Variants of a minibinder against SCP2 sterol binding domain containing 1

The target is SCP2 sterol binding domain containing 1, from Boreoeutheria.

Target sequence: MWKRTDHQPKIKAEDGPQVGQFKKLGSAQKPAMPHPLELPESQSFLVFEDISHHIKEAGAQMVKKVNAIFQLDITKDGKTILQRTIDLKNGSGDMYPGSARLPADTVFTIPEPVFMELVLGKINPQKAFLAGKFKVSGKVLLGQKLEKVFKDWAKC

Starting binder sequence: MSERDRRRYRDIFMRVYEAGGRERAEFLVEYMKRKFGLSDEEAEELRRAFERNAEAARRVMERILERQ

The two are predicted to dock like this:
């Protein structure tokens, strides 16, 4: 309550539970929380909700341009804390929690801090990949198509 | 932007803000600044509203979204 409804903007950055809860989420290893207010993944959830909305609005065009399935594994302390599949190959596109149900063409494994920096445009994706800040497996060149589509979306 | 899109963005942003913490607020300011092309002045106004309370945050967010 105190941090969600009537908060003073005090510098109680993470109200204790965030620090003490790393063990709980890591040990449970759930692929994704069902609610948008999951700690500490709420920032990643916002990004994926925004992506999901864009796919609903323009997915058929994205499928024609990209024609690929991507799996994104966001990690913290070496453990996957959030997993999403972006299917831009079938139908009019879709994004869903969990691993790809059809073979993914490309799998991204990205530490959460790196993912946030990429989203905010603070680091260049190609430089970050070459510096080893995140892993790409499968058809690496298809990642460029995904990056282009989401760059255009991010500018909207 | 459509009124439906405006409500959707407001609701999502408020949920992230209400999830709490300084880091959430700072991320949200930077995210909105990048997505909507806010000036430094607009971003600072949003940051101050986040520091005050949820009502102030909502008002500033709605004003920003109205102009999109």
């Amino acid at each position: 309550m105190w941090k969600r409804t009537d908060h003073q903007p005090k510098i109680k950055a993470e109200d204790g539970p965030q620090v003490g809860q790393f063990k709980k989420l890591g040990s449970a290893q759930k692929p994704a929380m069902p609610h948008p207010l999951e700690l500490p993944e709420s920032q990643s959830f916002l990004v994926f909700e925004d992506i999901s909305h864009h796919i609903k609005e323009a997915g058929a065009q994205m499928v024609k341009k990209v024609n690929a399935i991507f799996q994104l594994d966001i990690t913290k302390d070496g453990k996957t804390i959030l997993q999403r599949t972006i299917d831009l190959k079938n139908g009019s596109g879709d994004m869903y929690p969990g691993s790809a149900r059809l073979p993914a063409d490309t799998v991204f494994t990205i530490p959460e801090p790196v993912f946030m920096e990429l989203v905010l445009g603070k680091i260049n994706p190609q430089k970050a990949f070459l510096a080893g800040k995140f892993k790409v497996s499968g058809k690496v060149l298809l990642g460029q198509k995904l990056e282009k589509v989401f760059k255009d979306w991010a500018k909207c | 932007m459509s009124e439906r899109d405006r409500r959707r963005y407001r609701d999502i942003f408020m949920r992230v803000y209400e999830a709490g913490g300084r880091e959430r607020a700072e991320f949200l300011v930077e995210y909105m600044k990048r997505k909507f092309g806010l000036s430094d002045e607009e971003a600072e106004e949003l940051r101050r509203a986040f520091e005050r309370n949820a009502e102030a945050a909502r008002r500033v967010m709605e004003r920003i979204l109205e102009r999109q």

All structures and effects on binding described here are computational predictions, not measurements.

The first variant, R24K in the binder's second helix, is a better predicted binder than the start and becomes the baseline. Arginine hydrogen-bonds to target S42 and rests against Q43, while lysine keeps only the Q43 contact. The binder also shifts, so the benefit may come from its overall placement.

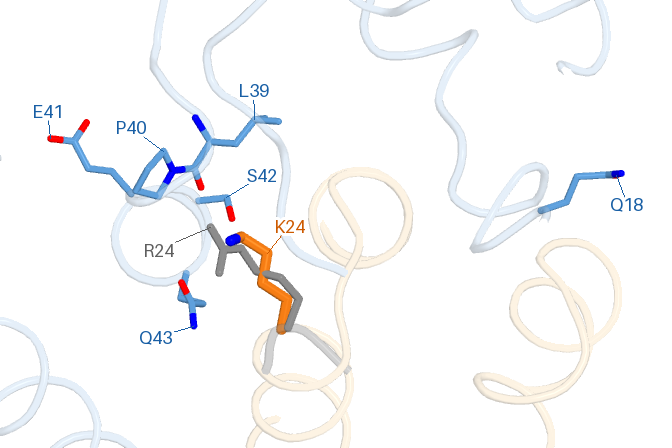
R24K near target S42 and Q43, with the old side chain in gray, the new one in orange and target residues in blue. In every panel, a dashed line is a polar contact in that particular model; some don't hold up in repeat predictions, and the text doesn't count them.

R8K, in the first helix, is predicted to bind much worse. Arginine forms a salt bridge with target E49 and lies against H53; with lysine, the binder cannot be placed reliably. Positive charge alone appears insufficient here.

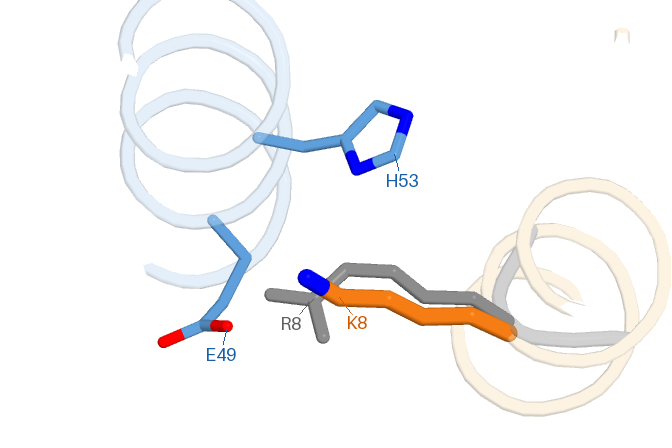
R8K overlaid on the baseline pose, beside target E49 and H53.

Combining E23H and R34P in the second helix makes the modelled interaction much weaker, with no dependable pose. Binder E23 only grazes target Q43, but R34 hydrogen-bonds to the backbone of target V119 and touches L120. Proline cannot donate that bond and tends to disrupt helices, making it the likelier culprit, though neither edit is tested alone.

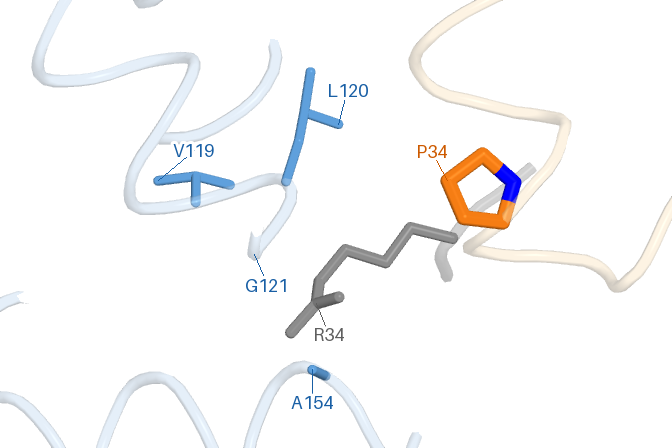
R34P beside target V119, L120 and G121.

R22W, also in the second helix, underperforms badly in silico. The arginine has no consistent target contact, so lost contacts do not explain why the pose becomes uncertain.

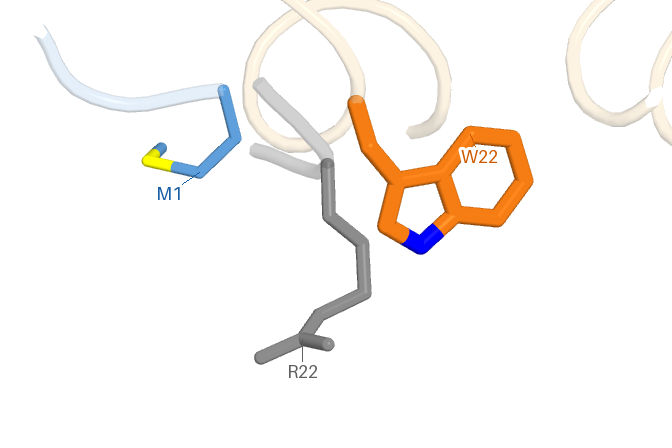
R22W overlaid on the baseline pose, with target M1.

The variant with E30R and R34M is a poorer predicted binder. Both original residues touch target L120, and R34 also bonds to the V119 backbone. The new pose is unreliable, perhaps because of the charge reversal, the loss of a hydrogen-bond donor, or both.

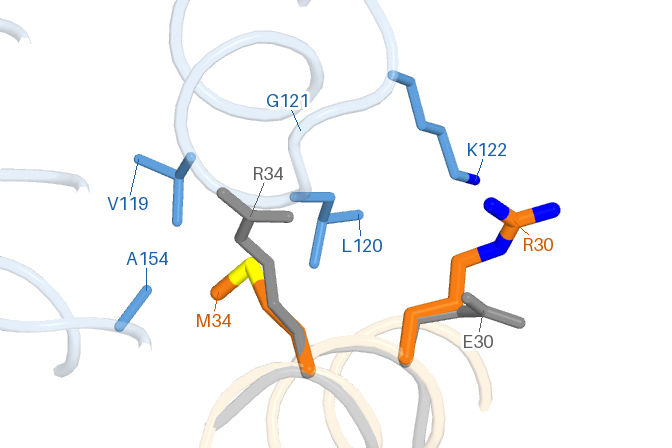
E30R and R34M overlaid on the baseline pose, near target V119, L120 and K122.

With R8F and R52E, the modelled interaction gets much stronger, and both edits join the baseline. F8 gives up the salt bridge to lie across target E49, D50 and H53. The pose shifts, adding a contact between binder K35 and target C156 while shedding a few others. Given the lysine result, this patch may prefer a flat group, which arginine and phenylalanine both offer. Position 52, in the third helix, makes no steady contact either way, but its contribution cannot be separated.

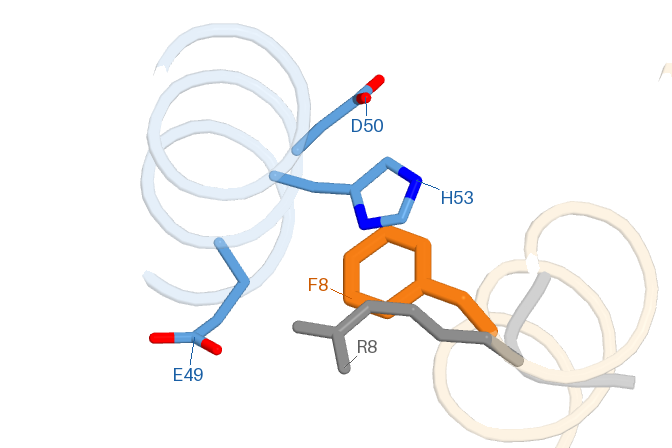
R8F against target E49, D50 and H53.

R4N, early in the first helix, leaves predicted binding about the same and is not kept. A salt bridge to target E57 disappears, while a shift brings binder I12 against target E49. That bridge seems dispensable, as exposed ion pairs often are.

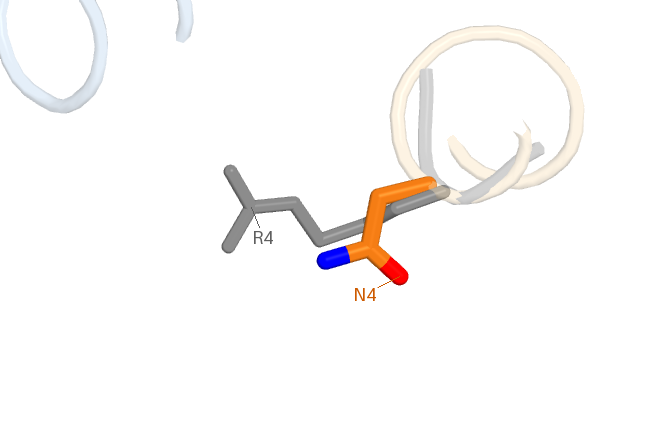
R4N, with the baseline binder overlaid on the variant's pose.

D5E together with Y31F is predicted to bind far worse. In the baseline, binder D5 hydrogen-bonds to target H53, while Y31 nestles among target L46, V119, L120 and W153 and hydrogen-bonds to D50. The variant has no trustworthy pose. Removing the tyrosine hydroxyl could be responsible, as could lengthening an acidic side chain near target E57.

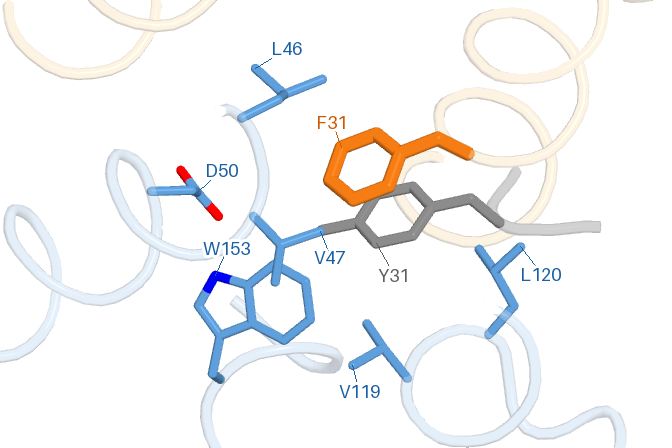
Y31F among target L46, D50, V119, L120 and W153.

Pairing R4N with K35V gives a much poorer predicted binder. K35, in the second helix, forms a salt bridge with target D50, bonds to the W153 backbone and touches C156. Valine instead meets target Q43 in a different pose, and the bridge to E57 is lost again. Since R4N alone changes little, K35V is the probable cause.

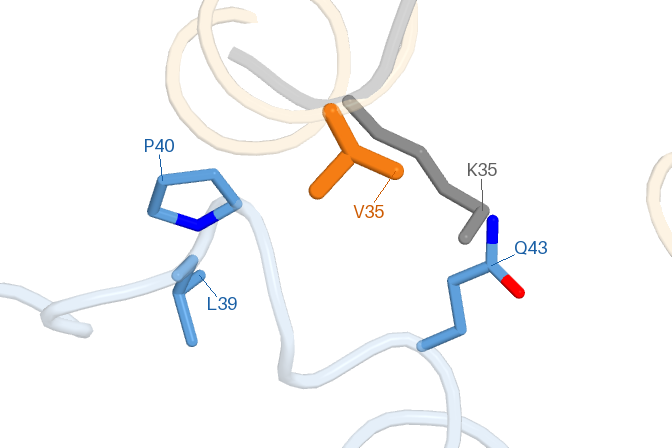
K35V near target L39, P40 and Q43, with the baseline binder overlaid on the variant's pose.

Y9K with L28W greatly weakens the modelled interaction and leaves the binder's placement uncertain. Binder Y9 both touches and hydrogen-bonds to target D50, whereas L28 only brushes target L46. Lysine may be a poor substitute for the ring despite its complementary charge, or tryptophan may crowd the interface.

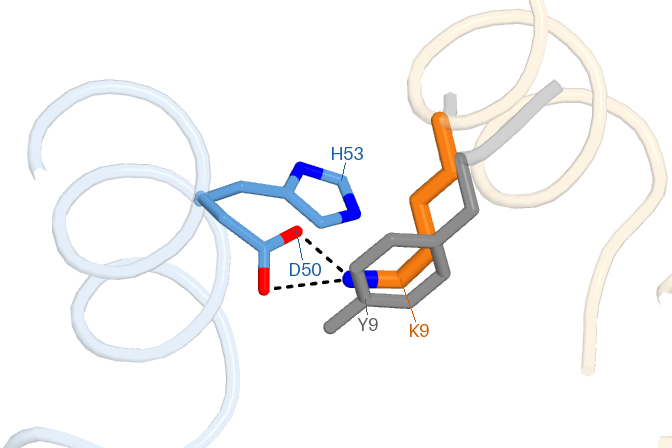
Y9K beside target D50 and H53.

E23H returns alongside R34H, and the variant underperforms in silico. H23 loses the faint contact with target Q43. H34 still touches target L120, but no longer G121, and its backbone hydrogen bond moves from V119 to L120. New first-helix contacts with target F45 and E49 do not compensate. Arginine's reach may matter, although position 34 is never edited alone.

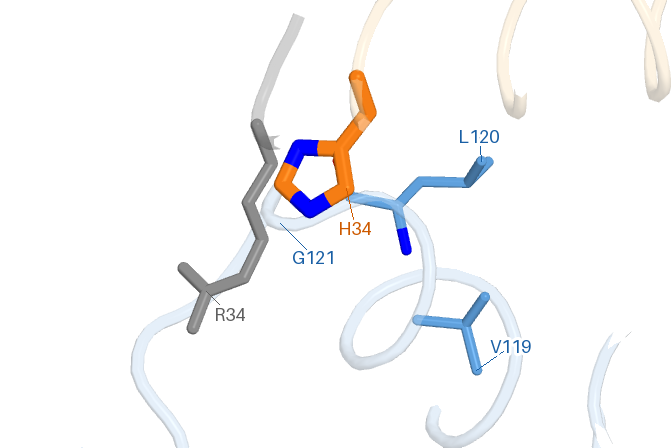
R34H beside target V119, L120 and G121.

F27L, in the second helix, is predicted to bind worse. Phenylalanine spans target Q43, M116 and L120, while leucine retains only Q43 in a shifted pose. The smaller side chain apparently cannot reach the two hydrophobic partners.

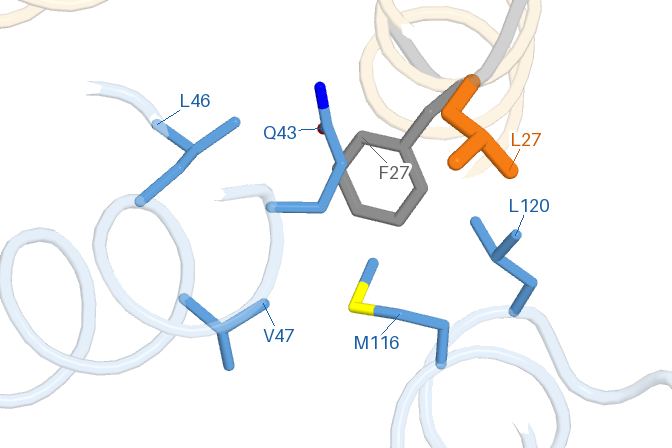
F27L facing target Q43, M116 and L120.

With E18L in the first helix, the modelled interaction gets much weaker. Neither side chain contacts the target consistently, yet the binder shifts. Despite some new contacts, its F13 and Y31 leave target L46, and its F27 leaves target L120. The effect looks indirect, and its origin is unclear.

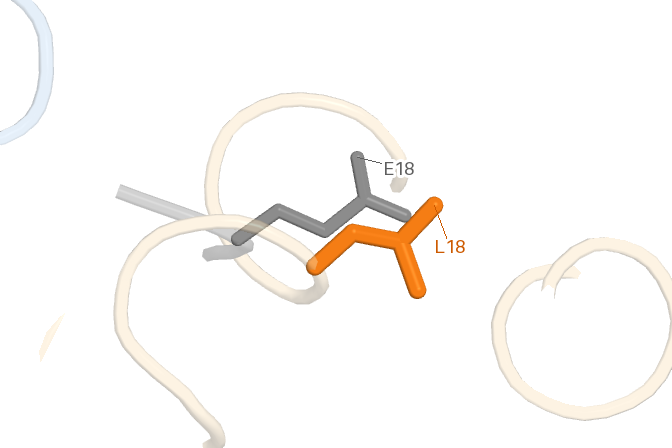
E18L, with no target residue near enough to show.

F13Y, in the same helix, makes a far poorer predicted binder. The ring stays on target L46 and the new hydroxyl bonds to D50. However, binder Y9 loses its own bond to D50, F8 loses contact with it, and the R4 salt bridge breaks, although some packing is gained elsewhere. An added hydrogen bond may simply displace a better arrangement.

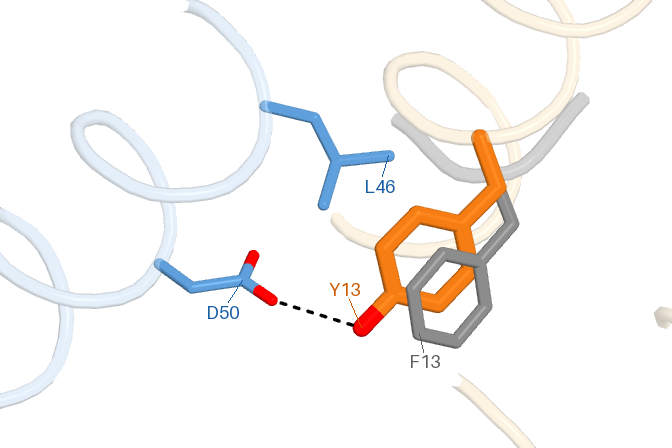
F13Y beside target L46 and D50.

F27V underperforms by a wide margin in silico. Like leucine, valine keeps target Q43 but loses M116 and L120; binder V16 also leaves target L46, despite gains elsewhere. Valine is smaller still and less suited to a helix, which may explain the larger penalty.

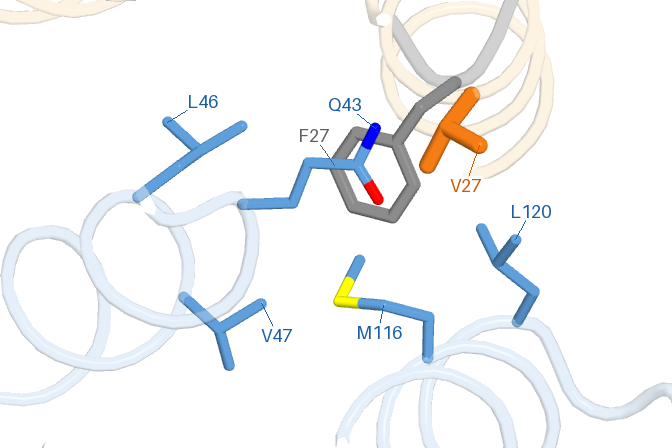
F27V facing target Q43, M116 and L120.

V16L with A19S, both in the first helix, is predicted to bind better, and both edits are kept. Valine touches only target L46, whereas leucine also reaches S42 and Q43. Serine meets target E41, where alanine had no steady contact. Binder R15 now engages target P40, F45 and E49, though K35 lets go of C156. Broader coverage plausibly explains the gain, but neither edit can take sole credit.

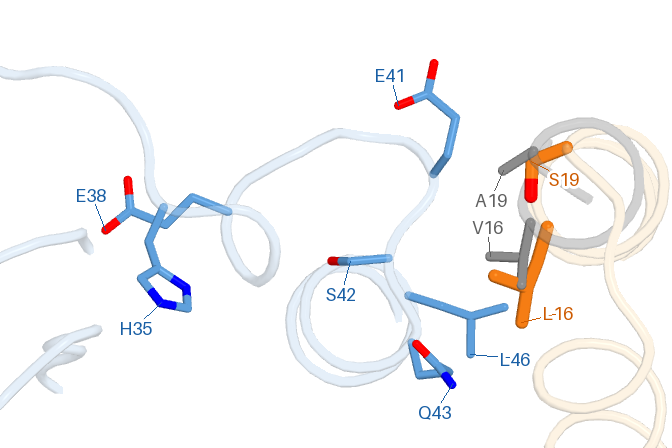
V16L and A19S near target E41, S42, Q43 and L46.

This variant is the best overall, carrying R8F, V16L, A19S, R24K and R52E. It is a far better predicted binder than the start, with a confidently modelled interface.

Final binder sequence: MSERDRRFYRDIFMRLYESGGREKAEFLVEYMKRKFGLSDEEAEELRRAFEENAEAARRVMERILERQ

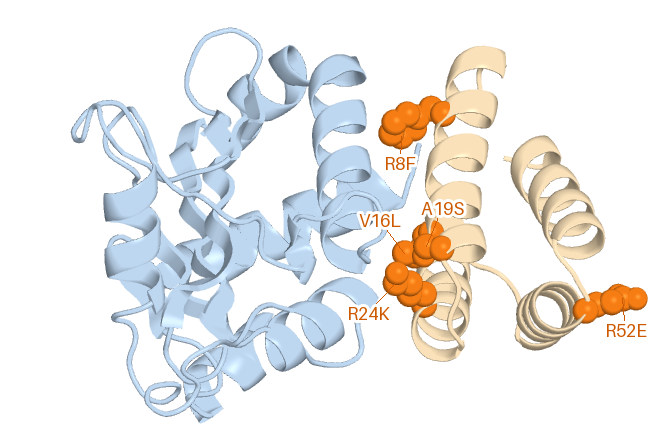
The final complex, with the target in pale blue, the binder in pale orange and side chains that differ from the start as orange spheres.

Against this target, the predictions favor two helices that cover the hydrophobic surface formed by target L46, M116, V119 and L120. Binder I12, F13, L16 and Y31 gather around L46, and position 27 does best with an aromatic ring large enough to reach M116 and L120. The favored design also lays F8 across target E49, D50 and H53, and reaches the target's P40 to S42 loop with R15, L16, S19 and K24.

For polar contacts, the predictions favor keeping binder Y9, Y31 and K35 around target D50, and R34 at the V119 backbone, though that evidence comes from paired edits. The R4 salt bridge appears optional. They disfavor lysine at binder position 8, smaller aliphatic residues at 27 and an added hydroxyl at 13, as well as leucine at 18 and tryptophan at 22, even though the residues those last two replace make no steady target contact.